Design review of a minibinder against an MmeI-like C-terminal domain

The surface this binder covers is a mostly helical face of an MmeI-like C-terminal domain-containing protein from the Terrabacteria group, where aromatic and aliphatic side chains lie among charged ones. The 91-residue minibinder meets it mainly with helices 1 and 4 and nearby loops. All structures and effects on binding described here are computed predictions, not measurements.

Target sequence: MFARQDDYFFGVLHSIIHELWARATGTQLREVESGFRYTPTTTFETFPFPWPPGQEPKDDPRVEAIAQAARELVQLRDNWLNPPDLTGLKDLSGLKQRTLTNLYNQRPTWLKNAHEKLDRAVFAAYGWPHDLADEEILARLLALNLERAEG

Starting binder, the first running best: SKEERKLVFKALRIFLSPDGHKMNGNEKFLKKLSKELKEMLKKVKDKKAKKYIRKILKVLELIRNGELDGDDEGVYYVILDYFYKIMRIVN

Backbone model:
Amino acid sequence: MFARQDDYFFGVLHSIIHELWARATGTQLREVESGFRYTPTTTFETFPFPWPPGQEPKDDPRVEAIAQAARELVQLRDNWLNPPDLTGLKDLSGLKQRTLTNLYNQRPTWLKNAHEKLDRAVFAAYGWPHDLADEEILARLLALNLERAEG
Amino acid sequence: SKEERKLVFKALRIFLSPDGHKMNGNEKFLKKLSKELKEMLKKVKDKKAKKYIRKILKVLELIRNGELDGDDEGVYYVILDYFYKIMRIVN
Repeated sequence: MFARQDDYFFGVLHSIIHELWARATGTQLREVESGFRYTPTTTFETFPFPWPPGQEPKDDPRVEAIAQAARELVQLRDNWLNPPDLTGLKDLSGLKQRTLTNLYNQRPTWLKNAHEKLDRAVFAAYGWPHDLADEEILARLLALNLERAEG
Repeated sequence: SKEERKLVFKALRIFLSPDGHKMNGNEKFLKKLSKELKEMLKKVKDKKAKKYIRKILKVLELIRNGELDGDDEGVYYVILDYFYKIMRIVN
């Protein structure tokens, strides 16, 4: 139970949906001293997960799909990002910066596929089409966040 | 343990704030996150978890020194992955 829940939780946090929210709320939080919405204590606590934390349906295939995709993404990424030399300091600054930047600039097929599989599972958990424009994703997240705050 | 999980979650909340995507030159954020990671390092007992905490601290130091791009998407996901690994251990 707990291992699957952690995988689901961090899977959602690795998704494009969470990335869009985190980037957008940073801008909105600084602007909102004048009133867009309450300044939350943390972005994590205001992010509208597919289900409110702790209310995920048991044995739901959507929860498992996210967890599985997260485990796969992390395993593939670990195999690539954490070579034995990563723990050494000799070439750390230059090599690490190029490796991290190149990985996400190159977006090798395995990384693209793993992120797409995870993103699709997260969209399915929300019940949303996977090909929404960024603006529409943010609009739906904001609506969901406000509905849960009224709650 | 529950206490260890709470410490990891506290640091994670700081990282998941909007400043976690804009770390370059953000001394207040870097100092705040580093302080919580050092508290974790004192309290977390598992040696592998401590190793991951030290890896995050090293990444933050490289960002502070300008040796790593703190606004890079890859750097963000590496730090998030280290938190994930820590949380799975201290469960």

With D71N, the predicted interaction is undisturbed. Binder position 71 lies in a loop and makes no lasting contact with the target as either aspartate or asparagine, which probably explains why removing its charge matters little. The starting design remains the running best.

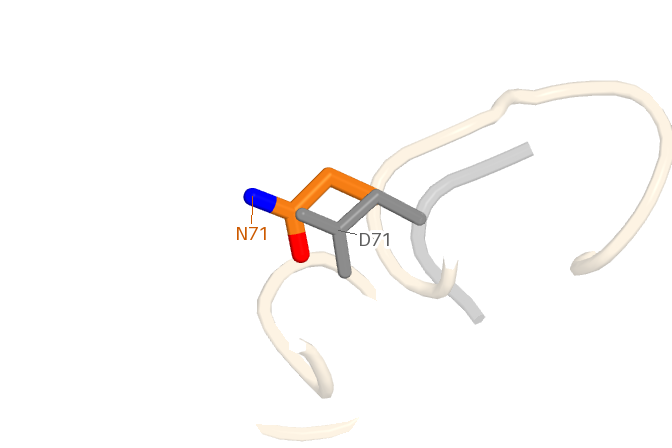
D71N, with the old side chain in gray and the new one in orange; target residues, blue in close-ups, are too distant to be drawn here. Dashes in these pictures mark polar contacts in a single prediction; a bond that most other predictions lack is treated as absent in the text.

Versus the running best, D81S is predicted to bind worse. On binder helix 4, D81 forms a salt bridge with target R77, although it also lies near the like charge of target D78. Serine only grazes target H14, R77 and L100. The binder shifts, picking up some packing elsewhere but losing the hydrogen bond from its D72 to target T101. The salt bridge seems worth more than relief from the repulsion, and D81 stays.

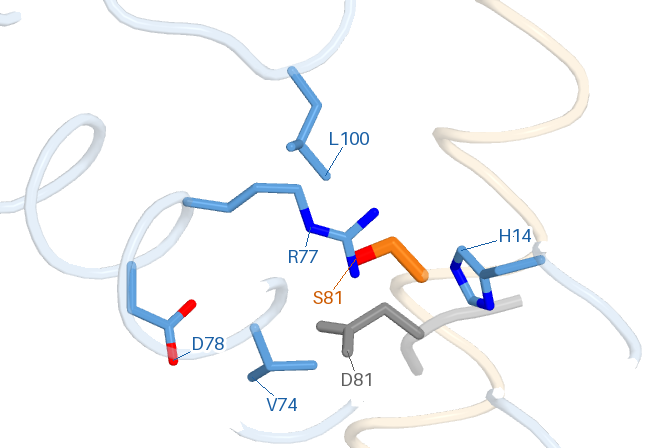
D81S with target H14, V74, R77, D78 and L100.

For the E67Y variant, the computed verdict is detrimental. The binder's loop glutamate only brushes target S93 and Q97, and tyrosine finds no regular partner, so local contacts do not explain the result. In the altered pose, binder R5 meets target F2, while binder F9 and L16 leave target F44 and the hydrogen bond to target T101 disappears. The change is dropped.

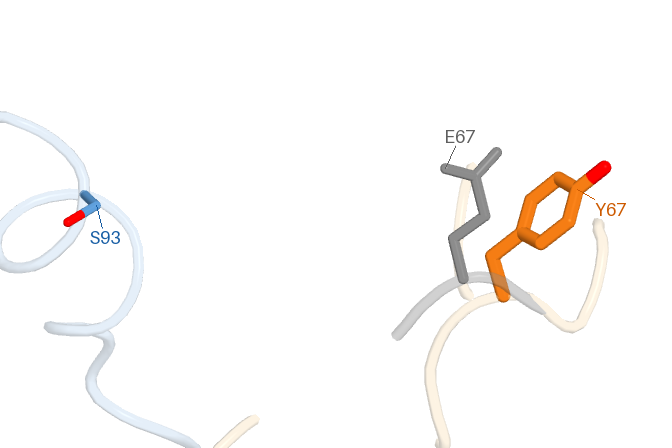
E67Y with target S93.

After D81A, the modelled interface is plausibly far less stable. Alanine cannot form the salt bridge from helix 4 to target R77, and the binder can no longer be placed reliably. Unlike serine, alanine retains no polar group, which may account for the larger loss. The aspartate is kept.

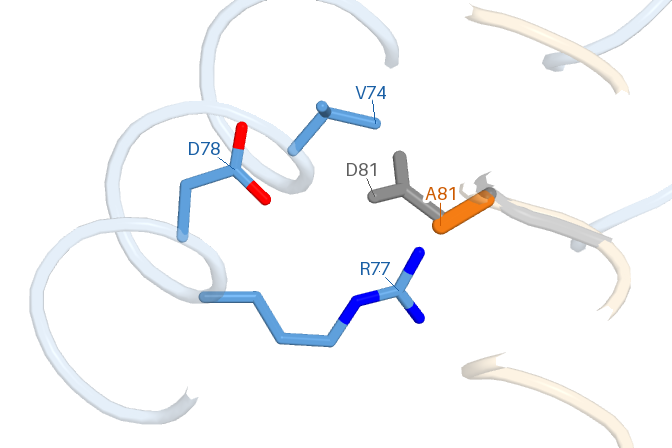
D81A laid onto the earlier design's pose, with target V74, R77 and D78.

One would expect the Y84E variant to bind more weakly than the running best. Y84, on binder helix 4, hydrogen-bonds to target D7 and rests against target D7, F10 and V74. The variant's placement is uncertain, but glutamate presumably gives up the ring's packing and brings a negative charge toward target D7. Tyrosine stays.

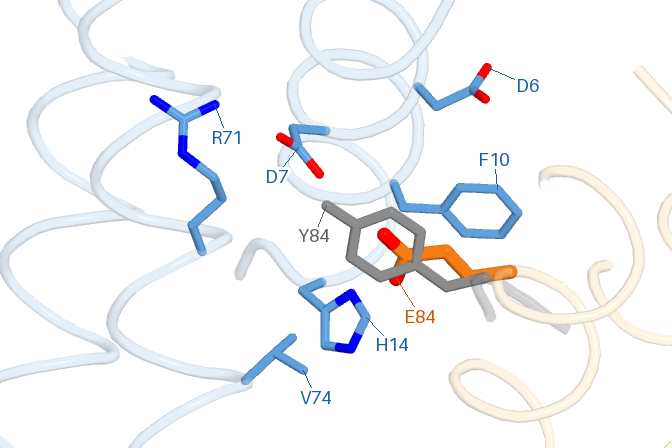
Y84E with target D6, D7, F10, H14, R71 and V74.

D81K is predicted to reduce affinity sharply compared with the running best, and is not kept. Lysine could in principle pair with target D78, but no dependable binding arrangement emerges. It removes the salt bridge and probably repels target R77, consistent with serine and alanine also failing to replace the acid.

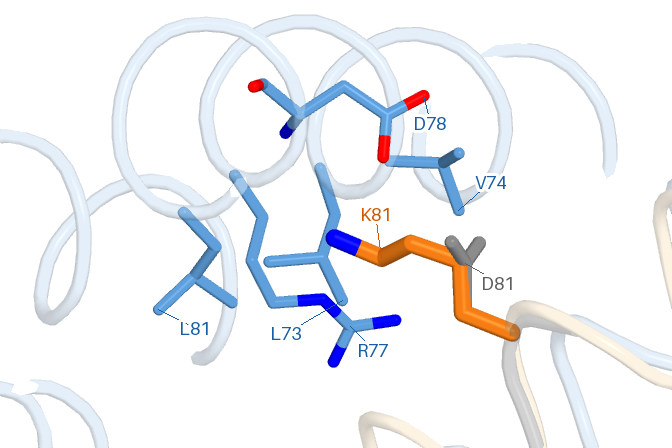
D81K laid onto the earlier design's pose, with target L73, V74, R77, D78 and L81.

D19F leaves the predicted strength of the interaction essentially unchanged. In the loop after binder helix 1, D19 forms a salt bridge with target R30, whereas phenylalanine holds no persistent contact and the pose moves. This salt bridge appears dispensable, but with nothing gained the running best stands.

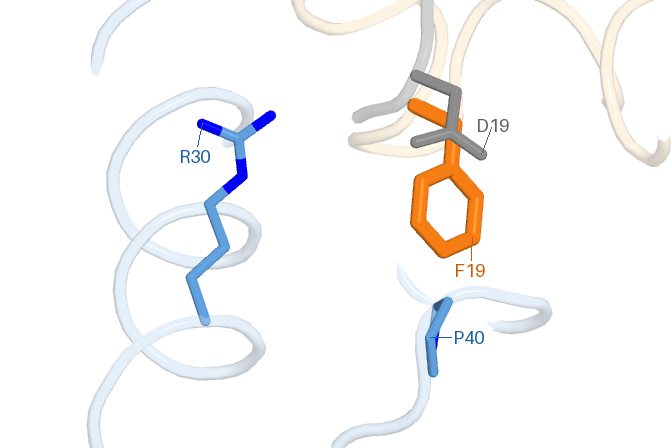
D19F with target R30 and P40.

Versus the running best, F9M is predicted to bind about equally well. Binder F9, on helix 1, lies against the target's own F9 and F44. Methionine keeps the contact with target F9, suggesting that a flexible hydrophobic chain can stand in for the ring. The change is not carried forward.

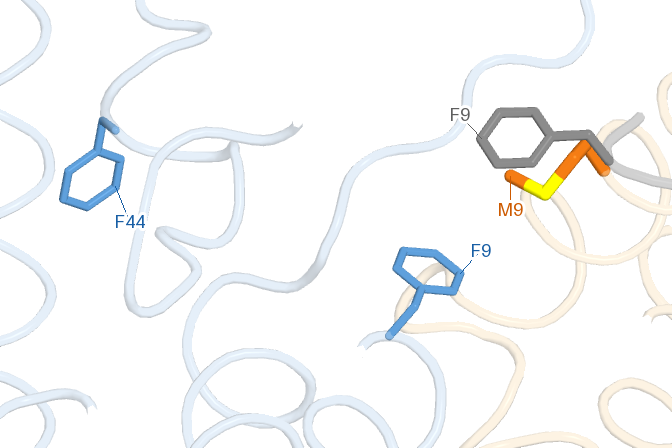
Binder F9M with target F9 and F44.

For F9R, the prediction is unfavorable. Arginine fails to maintain the phenylalanine's contacts with target F9 and F44, and as the binder shifts, its L16 also parts from target F44. Taken with methionine, this suggests that the aromatic patch prefers a nonpolar partner to a charged one. Phenylalanine remains.

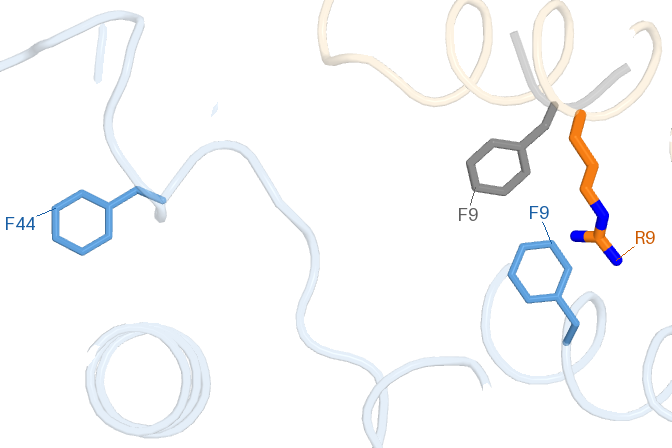
Binder F9R with target F9 and F44.

The modelled interface after Y77E is plausibly less stable. On binder helix 4, Y77 fits against target H14, Y104 and H115, and hydrogen-bonds to target E19 and the backbone of target H14. Glutamate makes a hydrogen bond to target H14 and a salt bridge with target R77, but these apparently do not repay the loss of the tyrosine's contacts. Y77 is retained.

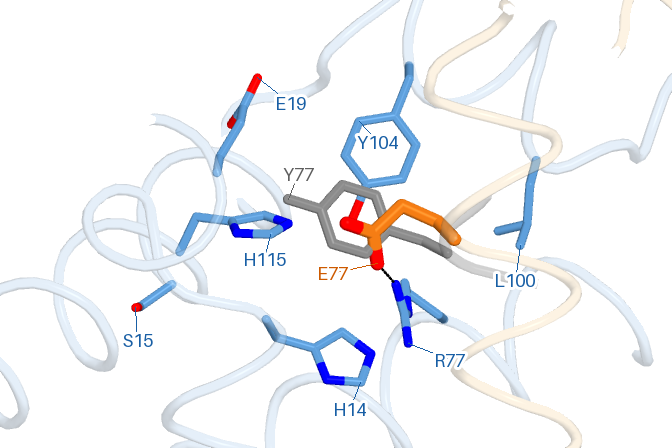
Y77E with target H14, E19, R77, Y104 and H115 among the residues drawn.

One would expect L12I to weaken binding relative to the running best. Leucine on binder helix 1 reaches target F9 and F10, while isoleucine reaches only F10. The pose changes, and packing against target F44 and G26 is lost too. Branching nearer the backbone probably spoils the fit despite the similar hydrophobicity, and leucine stays.

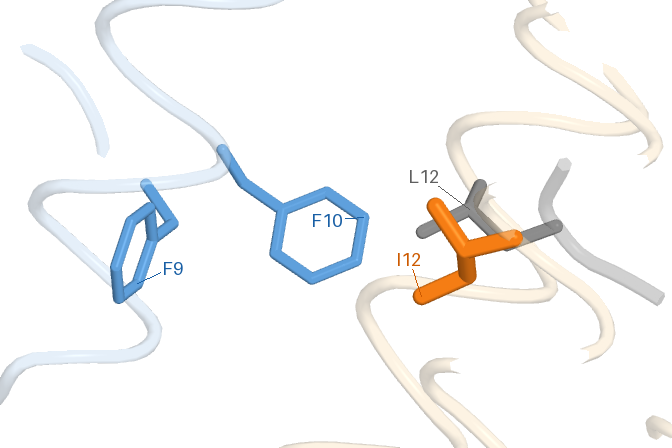
L12I with target F9 and F10.

K85L is predicted to enhance affinity greatly over the running best. The lysine on binder helix 4 forms a salt bridge with target D78; leucine instead settles against target V74. Binder D81 gains a hydrogen bond to target H14 and contact with target V74, and is no longer close to target D78, while binder Y77 now touches target R77. A nonpolar contact here seems to seat the whole helix better. The K85L design becomes the running best.

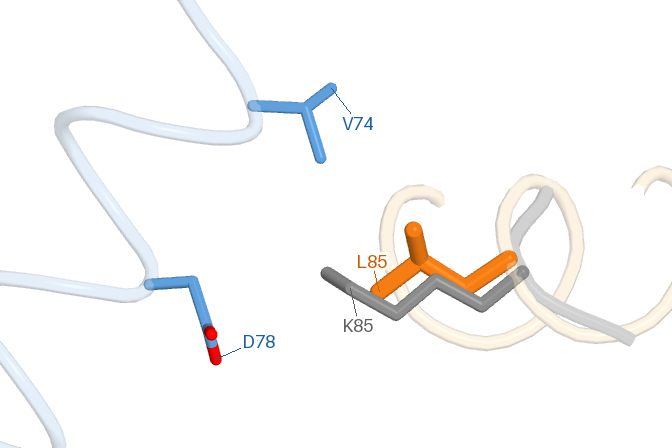
K85L with target V74 and D78.

With L62Q, the predicted interaction is severely undermined. L62, on binder helix 3, touches target L92 in the starting design but has no consistent target contact in the running best, and neither does glutamine. Direct contacts therefore give no explanation. The leucine may support the binder's own fold: the pose shifts, and binder E73 loses target Y104 and R107. The change is discarded.

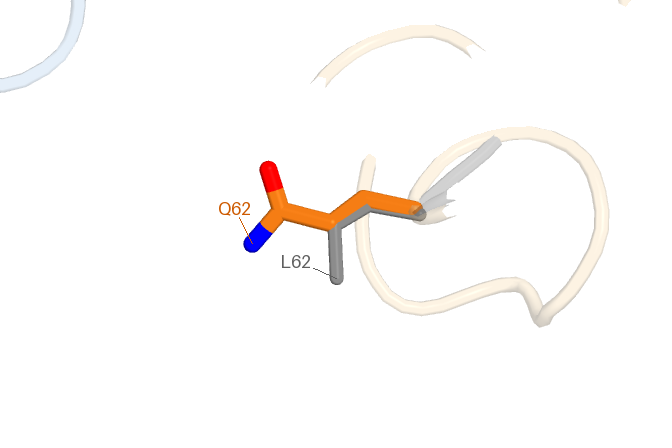
L62Q, with the old binder laid onto the new pose and no target residue near enough to draw.

Versus the running best, L80Q is predicted to bind far worse. L80, on binder helix 4, nestles among target F10, L13 and H14, and with glutamine there is no trustworthy pose. Burying a polar amide in this largely nonpolar site is probably costly. L80 is kept.

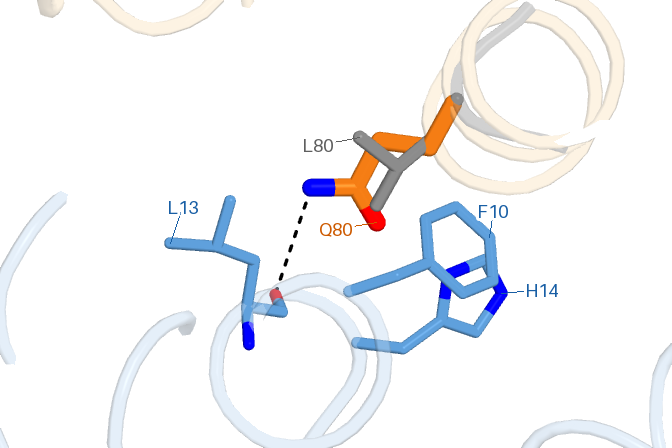
L80Q with target F10, L13 and H14.

For the Y77L variant, the computed verdict is strongly detrimental. In the running best, the tyrosine contacts target H14, R77, Y104 and H115 and hydrogen-bonds to target E19. Leucine retains only target Y104, and in the shifted pose binder E73 loses its salt bridge to target R107. Since neither glutamate nor leucine substitutes, the site seems to favor a large ring with a polar tip. Tyrosine stays.

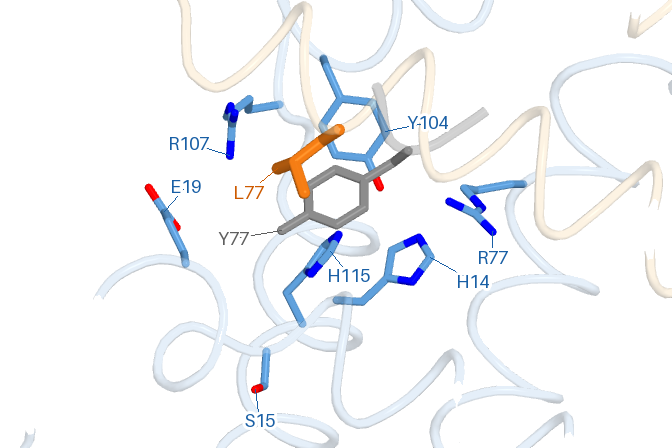
Y77L with target H14, E19, R77, Y104, R107 and H115 among the residues drawn.

After L85M, the modelled interface is plausibly much less stable. Methionine does not sustain leucine's contact with target V74, and binder E73, Y77 and D81 lose packing against target Y104, R77 and V74, respectively. Hydrophobicity alone appears insufficient; leucine's compact, branched shape may fit where the longer methionine and lysine do not. L85 is retained.

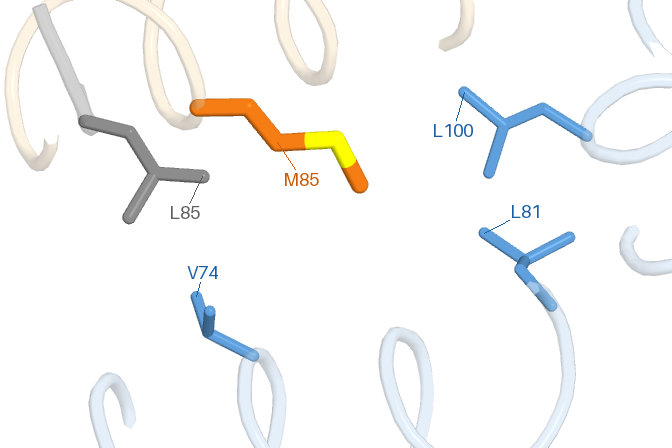
L85M with target V74, L81 and L100.

One would expect the E73W variant to bind far more weakly than the running best. At the start of binder helix 4, E73 leans on target Y104 and forms a salt bridge with target R107, despite the nearby like charge of target E19. Tryptophan lies against target A22 and R23 instead, while binder Y77 and D81 lose some packing. The glutamate probably helps hold the helix in position, and it stays.

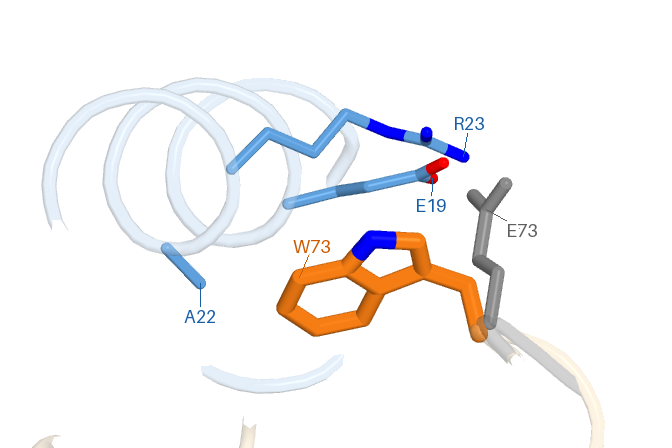
E73W, with the old binder laid onto the new pose, beside target E19, A22 and R23.

H21F, compared with the running best, is predicted to enhance affinity. In the loop after binder helix 1, histidine only skims target E19, A22 and R23, whereas phenylalanine packs against them. Its nonpolar ring probably suits the alanine and the hydrocarbon portions of the charged side chains, outweighing the lost contact between binder Y77 and target R77. The change is carried forward.

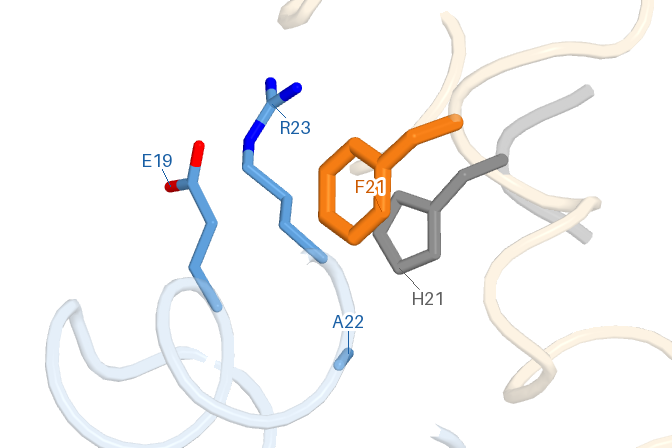
H21F with target E19, A22 and R23.

The best design overall carries K85L and H21F. It is predicted to bind far better than the starting design, and its interface is modelled with confidence.

Final sequence: SKEERKLVFKALRIFLSPDGFKMNGNEKFLKKLSKELKEMLKKVKDKKAKKYIRKILKVLELIRNGELDGDDEGVYYVILDYFYLIMRIVN

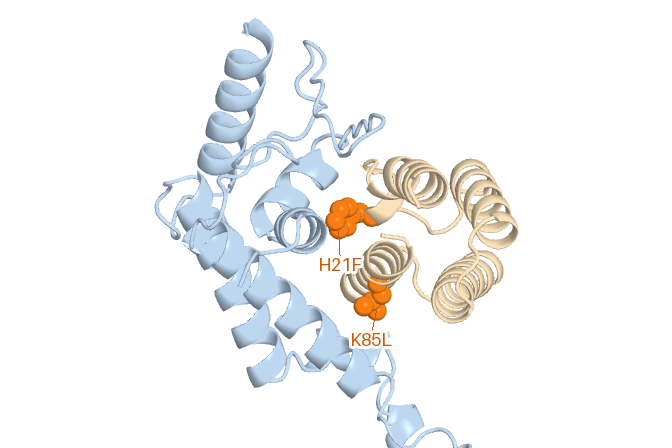
The whole final complex, with the target in pale blue, the binder in pale orange and the side chains changed by K85L and H21F as orange spheres.

Against this target, the predictions favor an interface carried by binder helix 4. They favor acids at binder positions 73 and 81, facing target R107 and R77; tyrosines at binder 77 and 84, combining ring packing with hydrogen bonds to target E19 and D7; and leucines at binder 80 and 85, covering the patch around target F10 and the side chain of target V74. Beside that helix, they favor phenylalanine or methionine at binder 9, leucine at binder 12, and phenylalanine at binder 21 over target A22.

The predictions disfavor polar or charged replacements at binder 9 and 80, removal of the acids at 73 and 81 or the tyrosines at 77 and 84, and even the conservative-looking L12I and L85M. They also favor keeping binder L62 and E67, although neither has much direct contact. Salt bridges are best judged individually: those to target R30 and D78 appear expendable, while those to target R77 and R107 appear worth preserving.